Target, ferrous iron transport protein A from an Elusimicrobiota bacterium: MEITLSKAKNAKLKVIKINGGRNMIAKLYSMGIYEGVDIEKLVSYSKGPVVIKVLNSQIAIGHNMAEKIVVKEMN

Starting antibody Fv: VH: EVQLVESGGGLVQPGGSLRLSCAASGFTSSNSTFHWVRQAPGKGLEWVASIYLGSGSTSYADSVKGRFTISADTSKNTAYLQMNSLRAEDTAVYYCARSTKAKIIDEDDDITAFYWGQGTLVTVSS VL: DIQMTQSPSSLSASVGDRVTITCRASQSIGNYLAWYQQKPGKAPKLLIYSASYLYSGVPSRFSGSRSGTDFTLTISSLQPEDFATYYCQQFYNPLIWTFGQGTKVEIK

In silico complex, binder last:
Amino acid sequence: MEITLSKAKNAKLKVIKINGGRNMIAKLYSMGIYEGVDIEKLVSYSKGPVVIKVLNSQIAIGHNMAEKIVVKEMN
Amino acid sequence: EVQLVESGGGLVQPGGSLRLSCAASGFTSSNSTFHWVRQAPGKGLEWVASIYLGSGSTSYADSVKGRFTISADTSKNTAYLQMNSLRAEDTAVYYCARSTKAKIIDEDDDITAFYWGQGTLVTVSS
Amino acid sequence: DIQMTQSPSSLSASVGDRVTITCRASQSIGNYLAWYQQKPGKAPKLLIYSASYLYSGVPSRFSGSRSGTDFTLTISSLQPEDFATYYCQQFYNPLIWTFGQGTKVEIK
């Protein structure tokens, strides 16, 4: 089931689609976030930032940006 | 999955020593701080010590200064609490906690994520 | 040192009641305050980050607010599973934490 990163469970996730402009996509790519990559959502807050793990690094994503990242839950 | 597992608790006589470990899994970050928080039976939470992995800076509660030493081995993603000259009032469940600061992409603000272990019991008794 | 004065130390309430717990910081700490719920034999569980952000998975009946150095945790309609002890915690200095003394909530 596809869902935004902002609404997803704290779980292992796969990035399906990034619904942003070229500059947003490029910045996320430089941080290792792109369509097809595996990430793990570590913590989140209602209407607040999302903290994810990408490879072995922790990255924080603002609420508005997290609403534009579509993910699928994994095992 | 981010997990913190404490170990090393047990029974020890007054004046004795004990070393606690907190093994972290999931990720490593130099913007992490490890904390020890204790809770005596029937009492509230008491912060004990912290170590910031980025600089090695440490801090201690007055109740433990000079007796306890916090340290970390970043290669093992593990924090330690060396407890010397133990007293009966040091009897508690000792929790490991981790706080990790991360900058929010495209913002000047940051966020702190908190993680807690399940605790290890230390009993100081004759 | 930053001191956190939490009140009340205990309270009894009925299911459905509105419950308010307060913490006062001895100095300005901005929004660097967290609220925890702890049940017997278990580690503290984060409820509220940064004075008012609800941690993921926490029921919406919990809320937090700040007025200056006064911080409030509110349970809008108390449920039986809310029997627990609640703590506030400042994290203004990332190397020094201070907890309030706790509030034990008992269900009538």

The site lay mainly on the target's β-strands, where the nonpolar Leu42, Val43, Val51, Ile59 and Ala60 were accompanied by Tyr45 and Gln58. It extended into a loop carrying Ser46 and Pro49, and onto a helical patch formed by Lys27, Met31 and Met65. In the starting design, CDR-H3 reached across the strands to the helices, CDR-L2 followed target residues 43 to 48, and CDR-H1 lay against Lys53, Asn56 and Gln58.

Antibody residues are marked VH or VL and numbered sequentially along each chain; unmarked residues belong to the target. Each variant was made from, and compared with, the best design up to that point, called the reference. All structures and binding changes were computed, and none was measured in the laboratory.

In a word, the prediction for VL Tyr49Val was better. This framework position packed against Tyr45 whether it held the aromatic ring or the small branched side chain, and the differences appeared in CDR-H3. The backbone of VH Thr112 gained a hydrogen bond to Tyr45, and VH Ala102 replaced VH Ile105 against Ile59. Elsewhere, the backbone of VH Gly26 lost its bond to Lys53. The smaller residue may have let Tyr45 settle more comfortably between the two chains. The variant became the reference.

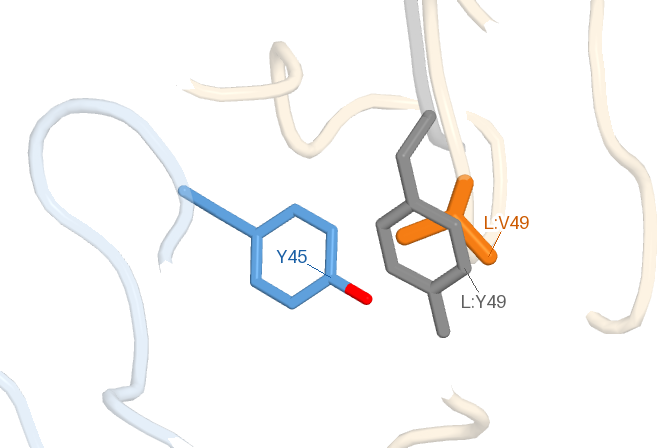
VL Tyr49Val beside target Tyr45, with the old side chain in gray, the new one in orange and the target in blue. Only one of the repeated predictions is pictured each time, with dashes for its possible hydrogen bonds; the description keeps to bonds found in a majority of the models.

Set against the reference, the VH Tyr115Lys variant was predicted to bind about equally well. The tyrosine, at the end of CDR-H3, had rested on Val43, whereas lysine found no lasting partner. The backbone hydrogen bond from VH Glu1 to Glu40 also disappeared. Neither contact seemed to contribute much, and the mutation was not kept.

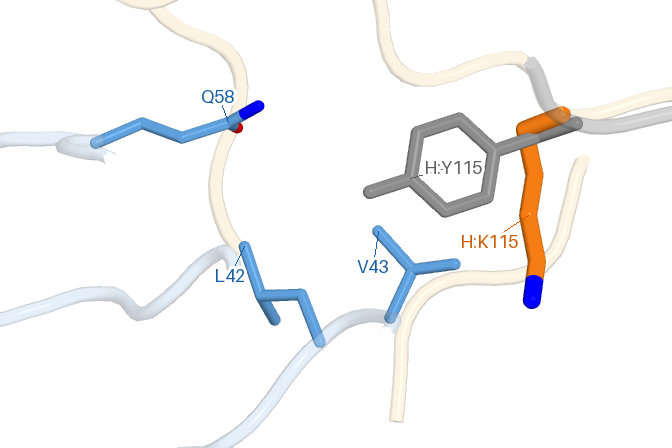
VH Tyr115Lys with target Leu42, Val43 and Gln58.

The main point about VL Tyr55Leu was that it strengthened the modelled interaction. Tyrosine at this CDR-L2 position had touched both Val43 and Tyr45. Leucine kept only Tyr45, but the neighboring VL Ser56 gained hydrogen bonds to the backbone and side chain of Ser44. A compact aliphatic group was apparently enough to cover the target's ring, and may have let the loop lie more favorably along the strand. The mutation was carried forward.

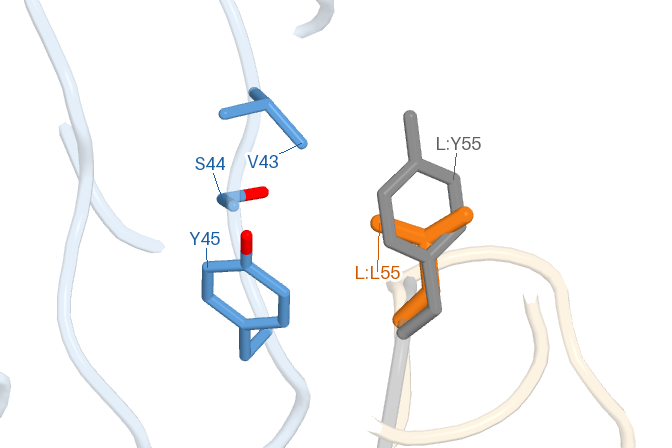
VL Tyr55Leu with target Val43, Ser44 and Tyr45.

In silico, the reversion VL Val49Tyr lowered the expected affinity. The restored ring still packed on Tyr45, and hydrogen bonds returned between VH Gly26 and Lys53 and between VH Tyr115 and Gln58. However, VH Thr112 lost its backbone bond to Tyr45, and VL Tyr53 came away from Gly48 and Pro49. The fit around Tyr45 and the adjoining loop seemed to outweigh the gains elsewhere, and valine stayed.

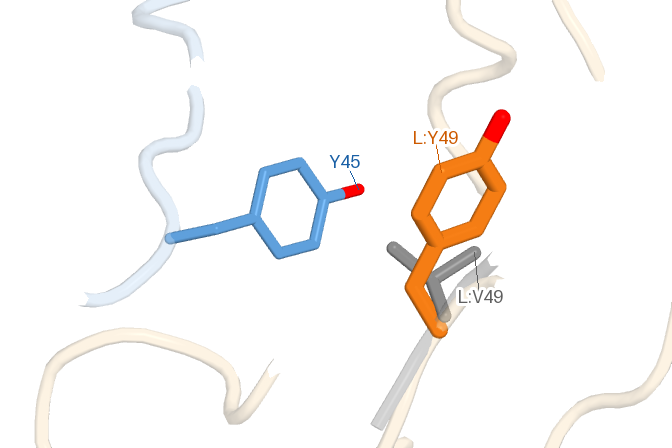
VL Val49Tyr beside target Tyr45.

The computed verdict on VH Ala102Leu, put briefly, was an improvement. Alanine at this CDR-H3 position had touched only Ile59, while leucine spread over Val51, Gln58 and Ala60. VH Thr100 and VH Tyr115 both gained hydrogen bonds to Gln58, although some contacts farther along the loop were lost, including a main-chain bond between VH Lys103 and Ala60. Leucine probably buried a largely nonpolar stretch of sheet that a methyl group could not cover. It joined the two VL mutations in the reference.

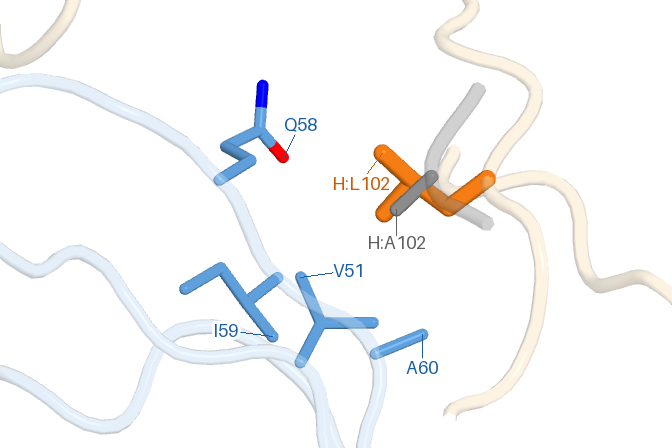
VH Ala102Leu with target Val51, Gln58, Ile59 and Ala60.

Compared with this new reference, a repeat of VL Val49Tyr was predicted to bind far more weakly. Packing on Tyr45 again persisted, and VL Tyr53 again lost Pro49. This time VH Thr100 also gave up its hydrogen bond to Gln58, while VL Ser56 gained one to Ser44. These shifts did not readily explain the size of the penalty, but valine had now been preferred in three backgrounds, which suggested that the ring was too bulky here. Valine was retained.

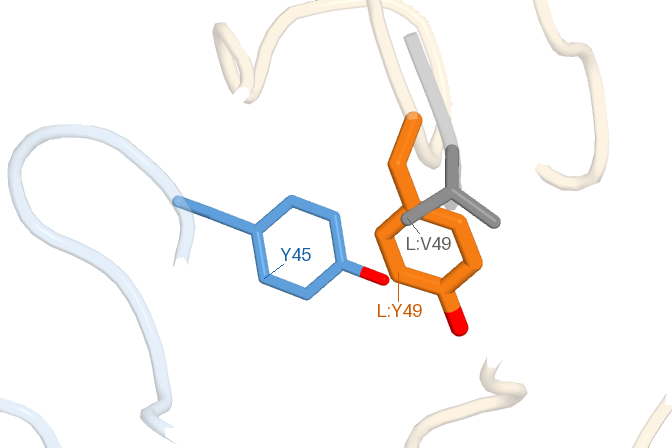
The repeated VL Val49Tyr mutation beside target Tyr45.

What mattered about VH Ser29Thr was that it left the predicted interaction essentially alone. Neither residue made a persistent contact with the target from this CDR-H1 position, so the added methyl group presumably had nothing to bury. The reference was unchanged.

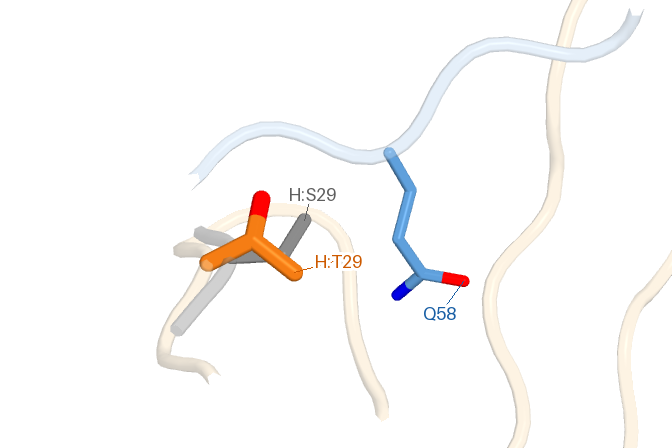
VH Ser29Thr with target Gln58.

By calculation, VH Tyr115Ser was not expected to alter affinity appreciably. Serine lost the hydrogen bond that tyrosine had made to Gln58. The bond from VH Thr100 to Gln58 and the packing of VH Val2 on Leu42 went too, while VH Phe27 picked up Asn56. Two quite different replacements had now been tolerated at VH position 115, a reminder that a visible hydrogen bond may add little when water can take its place. The reference kept its tyrosine.

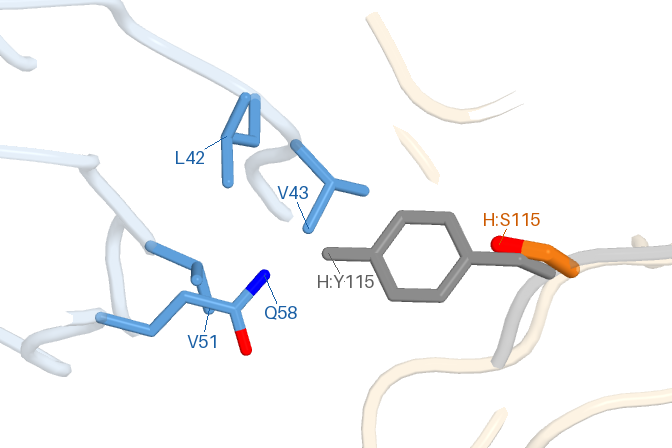
VH Tyr115Ser with target Leu42, Val43, Val51 and Gln58.

One word summed up the prediction for VH Phe27Ile: better. Both side chains packed on Gln58 from CDR-H1, and the only other change was the loss of a contact between VH Asp106 and Met65. The contacts therefore did not explain the gain, although the smaller, branched residue may have suited the shape of the loop. Isoleucine was adopted into the reference.

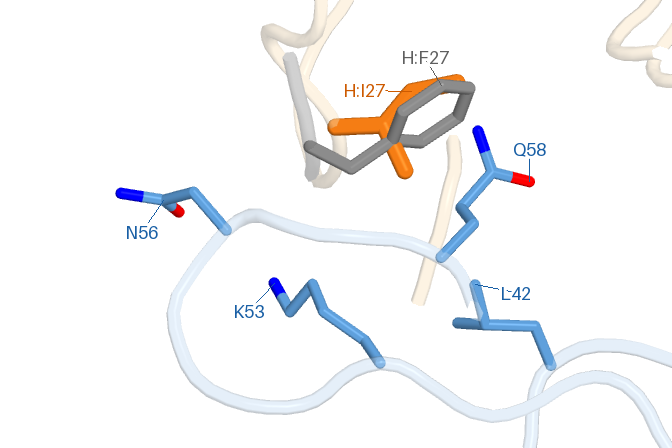
VH Phe27Ile with target Leu42, Lys53, Asn56 and Gln58.

Next to the reference, the VL Leu54Trp variant was the weaker binder in the model. Leucine had engaged Ser46 through a hydrogen bond between the two backbones. Tryptophan preserved it, added another hydrogen bond and packed on the same serine, so the contacts alone gave no reason for the decline. A large indole may have been hard to accommodate beside this small polar loop residue. Leucine remained.

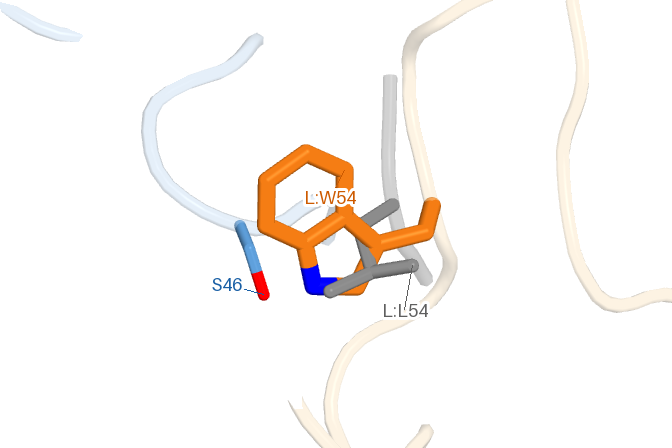
VL Leu54Trp beside target Ser46.

The essential finding for VH Ser32Pro was a weakening of the computed interaction. The CDR-H1 serine had only grazed Gln58. Proline made no sustained contact, and VH Thr100 stopped packing on that glutamine. Because proline restricts the backbone and lacks an amide hydrogen, it may have disturbed both its own loop and the adjacent CDR-H3. The mutation was dropped.

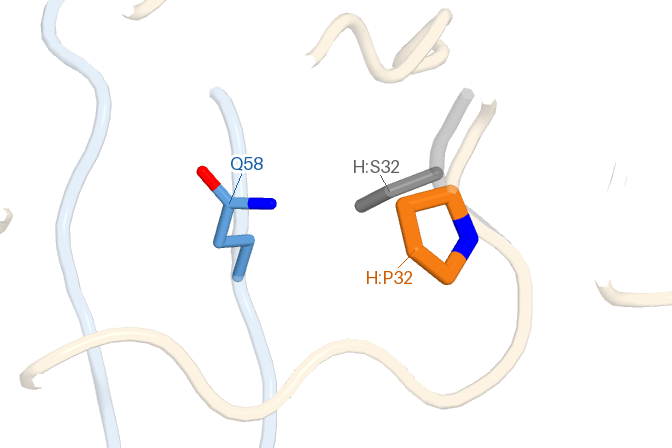
VH Ser32Pro with target Gln58.

In silico, VH Ile104Met was expected to reduce affinity. Either residue packed on Pro49 from CDR-H3, and with methionine the neighbors even gained contacts: VH Ile105 with Lys27 and Ile61, and VH Asp106 with the backbone of Gly62. No lost contact accounted for the result. One possibility was that flexible methionine cost more to hold in place against the proline ring than β-branched isoleucine, which was kept.

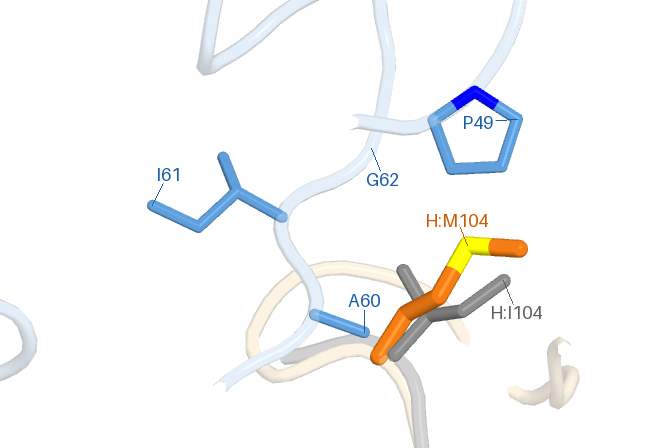
VH Ile104Met with target Pro49, Ala60, Ile61 and Gly62.

For VH Leu102Thr, the prediction in a word was worse. Threonine touched Ile59 and Ala60 but gave up the leucine's contacts with Val51 and Gln58, and VH Thr100 lost its hydrogen bond to Gln58. That bond had been lost without penalty in VH Tyr115Ser, so reduced packing was the likelier cause. Like alanine, threonine seemed too short to span this part of the sheet, and leucine stayed.

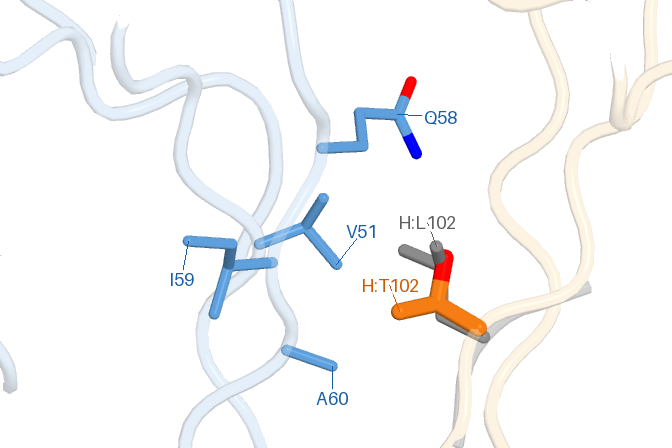
VH Leu102Thr with target Val51, Gln58, Ile59 and Ala60.

Between the VH Asp106Trp variant and the reference, predicted binding was about the same. Aspartate had only brushed Lys27 and Met65, whereas tryptophan lay against both and reached Asn23 and Met24 as well. The broader cover of the helical patch brought no clear return, perhaps because much of the indole remained exposed at the rim of the site. It was not carried forward.

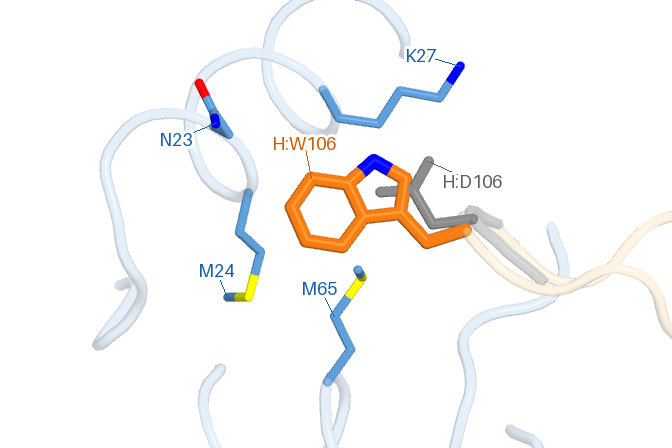
VH Asp106Trp with target Asn23, Met24, Lys27 and Met65.

The thing to know about VH Ala113Lys was that it greatly weakened the predicted interaction. The CDR-H3 alanine had sat against Val51. Lysine kept that contact, reached Val43 and hydrogen bonded to Gln58. Yet VH Glu1 and VH Gly26 lost their backbone bonds to Glu40 and Lys53, respectively, and VH Val2 left Leu42. A long, charged side chain among valines probably paid heavily for shedding water, and may have pushed that flank of VH away. Alanine was retained.

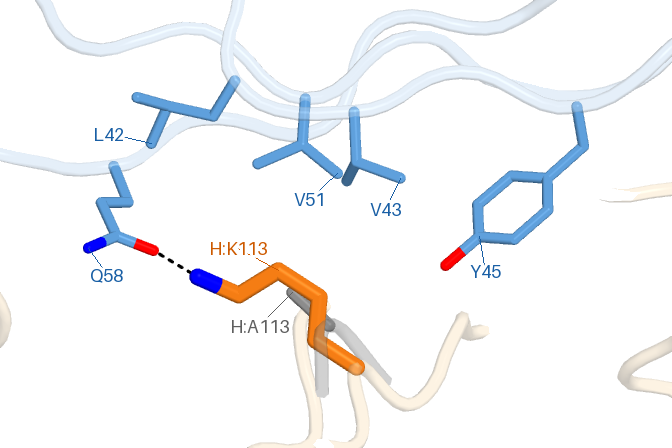
VH Ala113Lys with target Leu42, Val43, Tyr45, Val51 and Gln58.

As modelled, VL Ser56Leu made little difference to affinity. Leucine packed on Ser44 as serine had, and the hydrogen bond between their backbones survived. Recognition at this CDR-L2 position appeared to rest on the main chain, which either residue could supply. The reference stood.

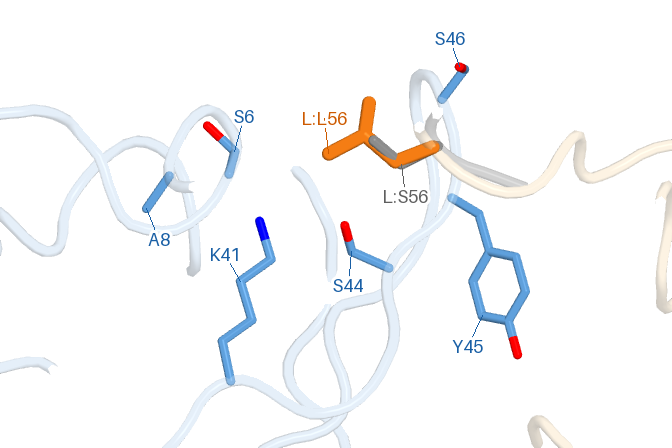
VL Ser56Leu with target residues including Lys41, Ser44, Tyr45 and Ser46.

Reduced to a word, the computed effect of VH Ile105Leu was neutral. Leucine preserved the packing on Lys27, Met31 and Met65 and the main-chain hydrogen bond with Ala60, losing only Ile59. The flexible methionine and lysine side chains could plausibly adjust to either isomer. Isoleucine stayed in place.

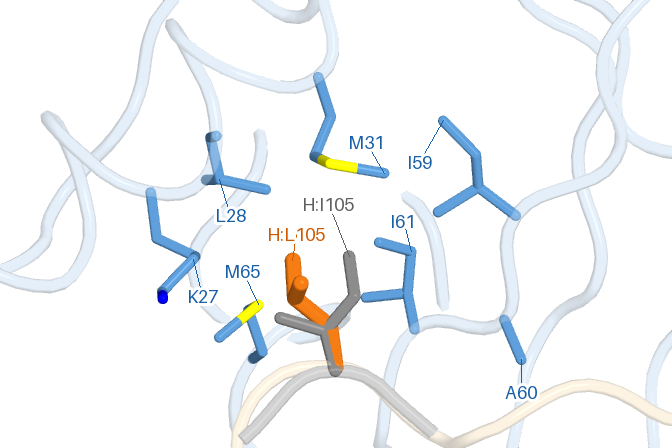
VH Ile105Leu with target residues including Lys27, Met31, Ile59, Ala60 and Met65.

Against the reference, the VH Ser32Asp variant was expected to bind much the same. Aspartate, like serine, made only glancing contact with Gln58. That a charge was tolerated here supported the idea that proline had acted through the backbone. The mutation was not adopted.

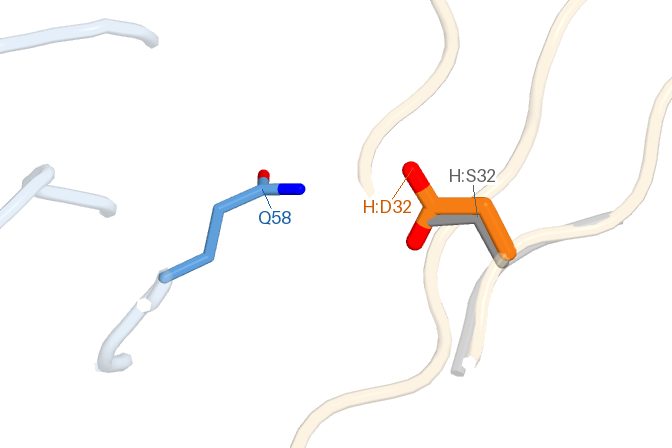
VH Ser32Asp with target Gln58.

The best design overall combined VH Phe27Ile+Ala102Leu with VL Tyr49Val+Tyr55Leu. It was predicted to bind far better than the starting antibody, and its interface was modelled with confidence.

Final design: VH: EVQLVESGGGLVQPGGSLRLSCAASGITSSNSTFHWVRQAPGKGLEWVASIYLGSGSTSYADSVKGRFTISADTSKNTAYLQMNSLRAEDTAVYYCARSTKLKIIDEDDDITAFYWGQGTLVTVSS VL: DIQMTQSPSSLSASVGDRVTITCRASQSIGNYLAWYQQKPGKAPKLLIVSASYLLSGVPSRFSGSRSGTDFTLTISSLQPEDFATYYCQQFYNPLIWTFGQGTKVEIK

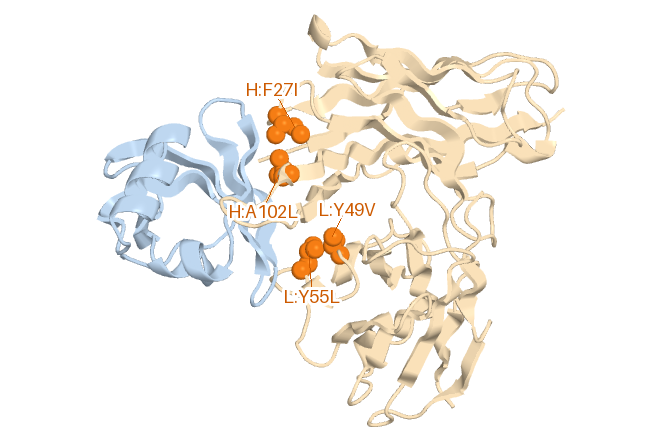
The whole final complex, with the target in pale blue, the antibody in pale orange and the side chains that differ from the start as orange spheres.

Taken together, the predictions favored aliphatic side chains of carefully matched size against this target's sheet. Around Tyr45, valine at VL 49 and leucine at VL 55 were preferred to tyrosines. VH 102 called for leucine's reach across Val51, Gln58 and Ala60. Isoleucine was favored over phenylalanine at VH 27, beside Gln58, and over methionine at VH 104, against Pro49, while either isoleucine or leucine served at VH 105 on the helical patch. Backbone hydrogen bonds framed this packing, from VL 54 to Ser46, VL 56 to Ser44, VH 105 to Ala60 and VH 112 to Tyr45.

The substitutions tried at VH 29, 106 and 115 and at VL 56 mattered little. The predictions argued most strongly against lysine in place of the small alanine at VH 113 and against tyrosine at VL 49, and they also disfavored tryptophan at VL 54 and proline at VH 32. They rewarded a close nonpolar fit on the strands, and gave no clear return for added bulk at the edges of the site.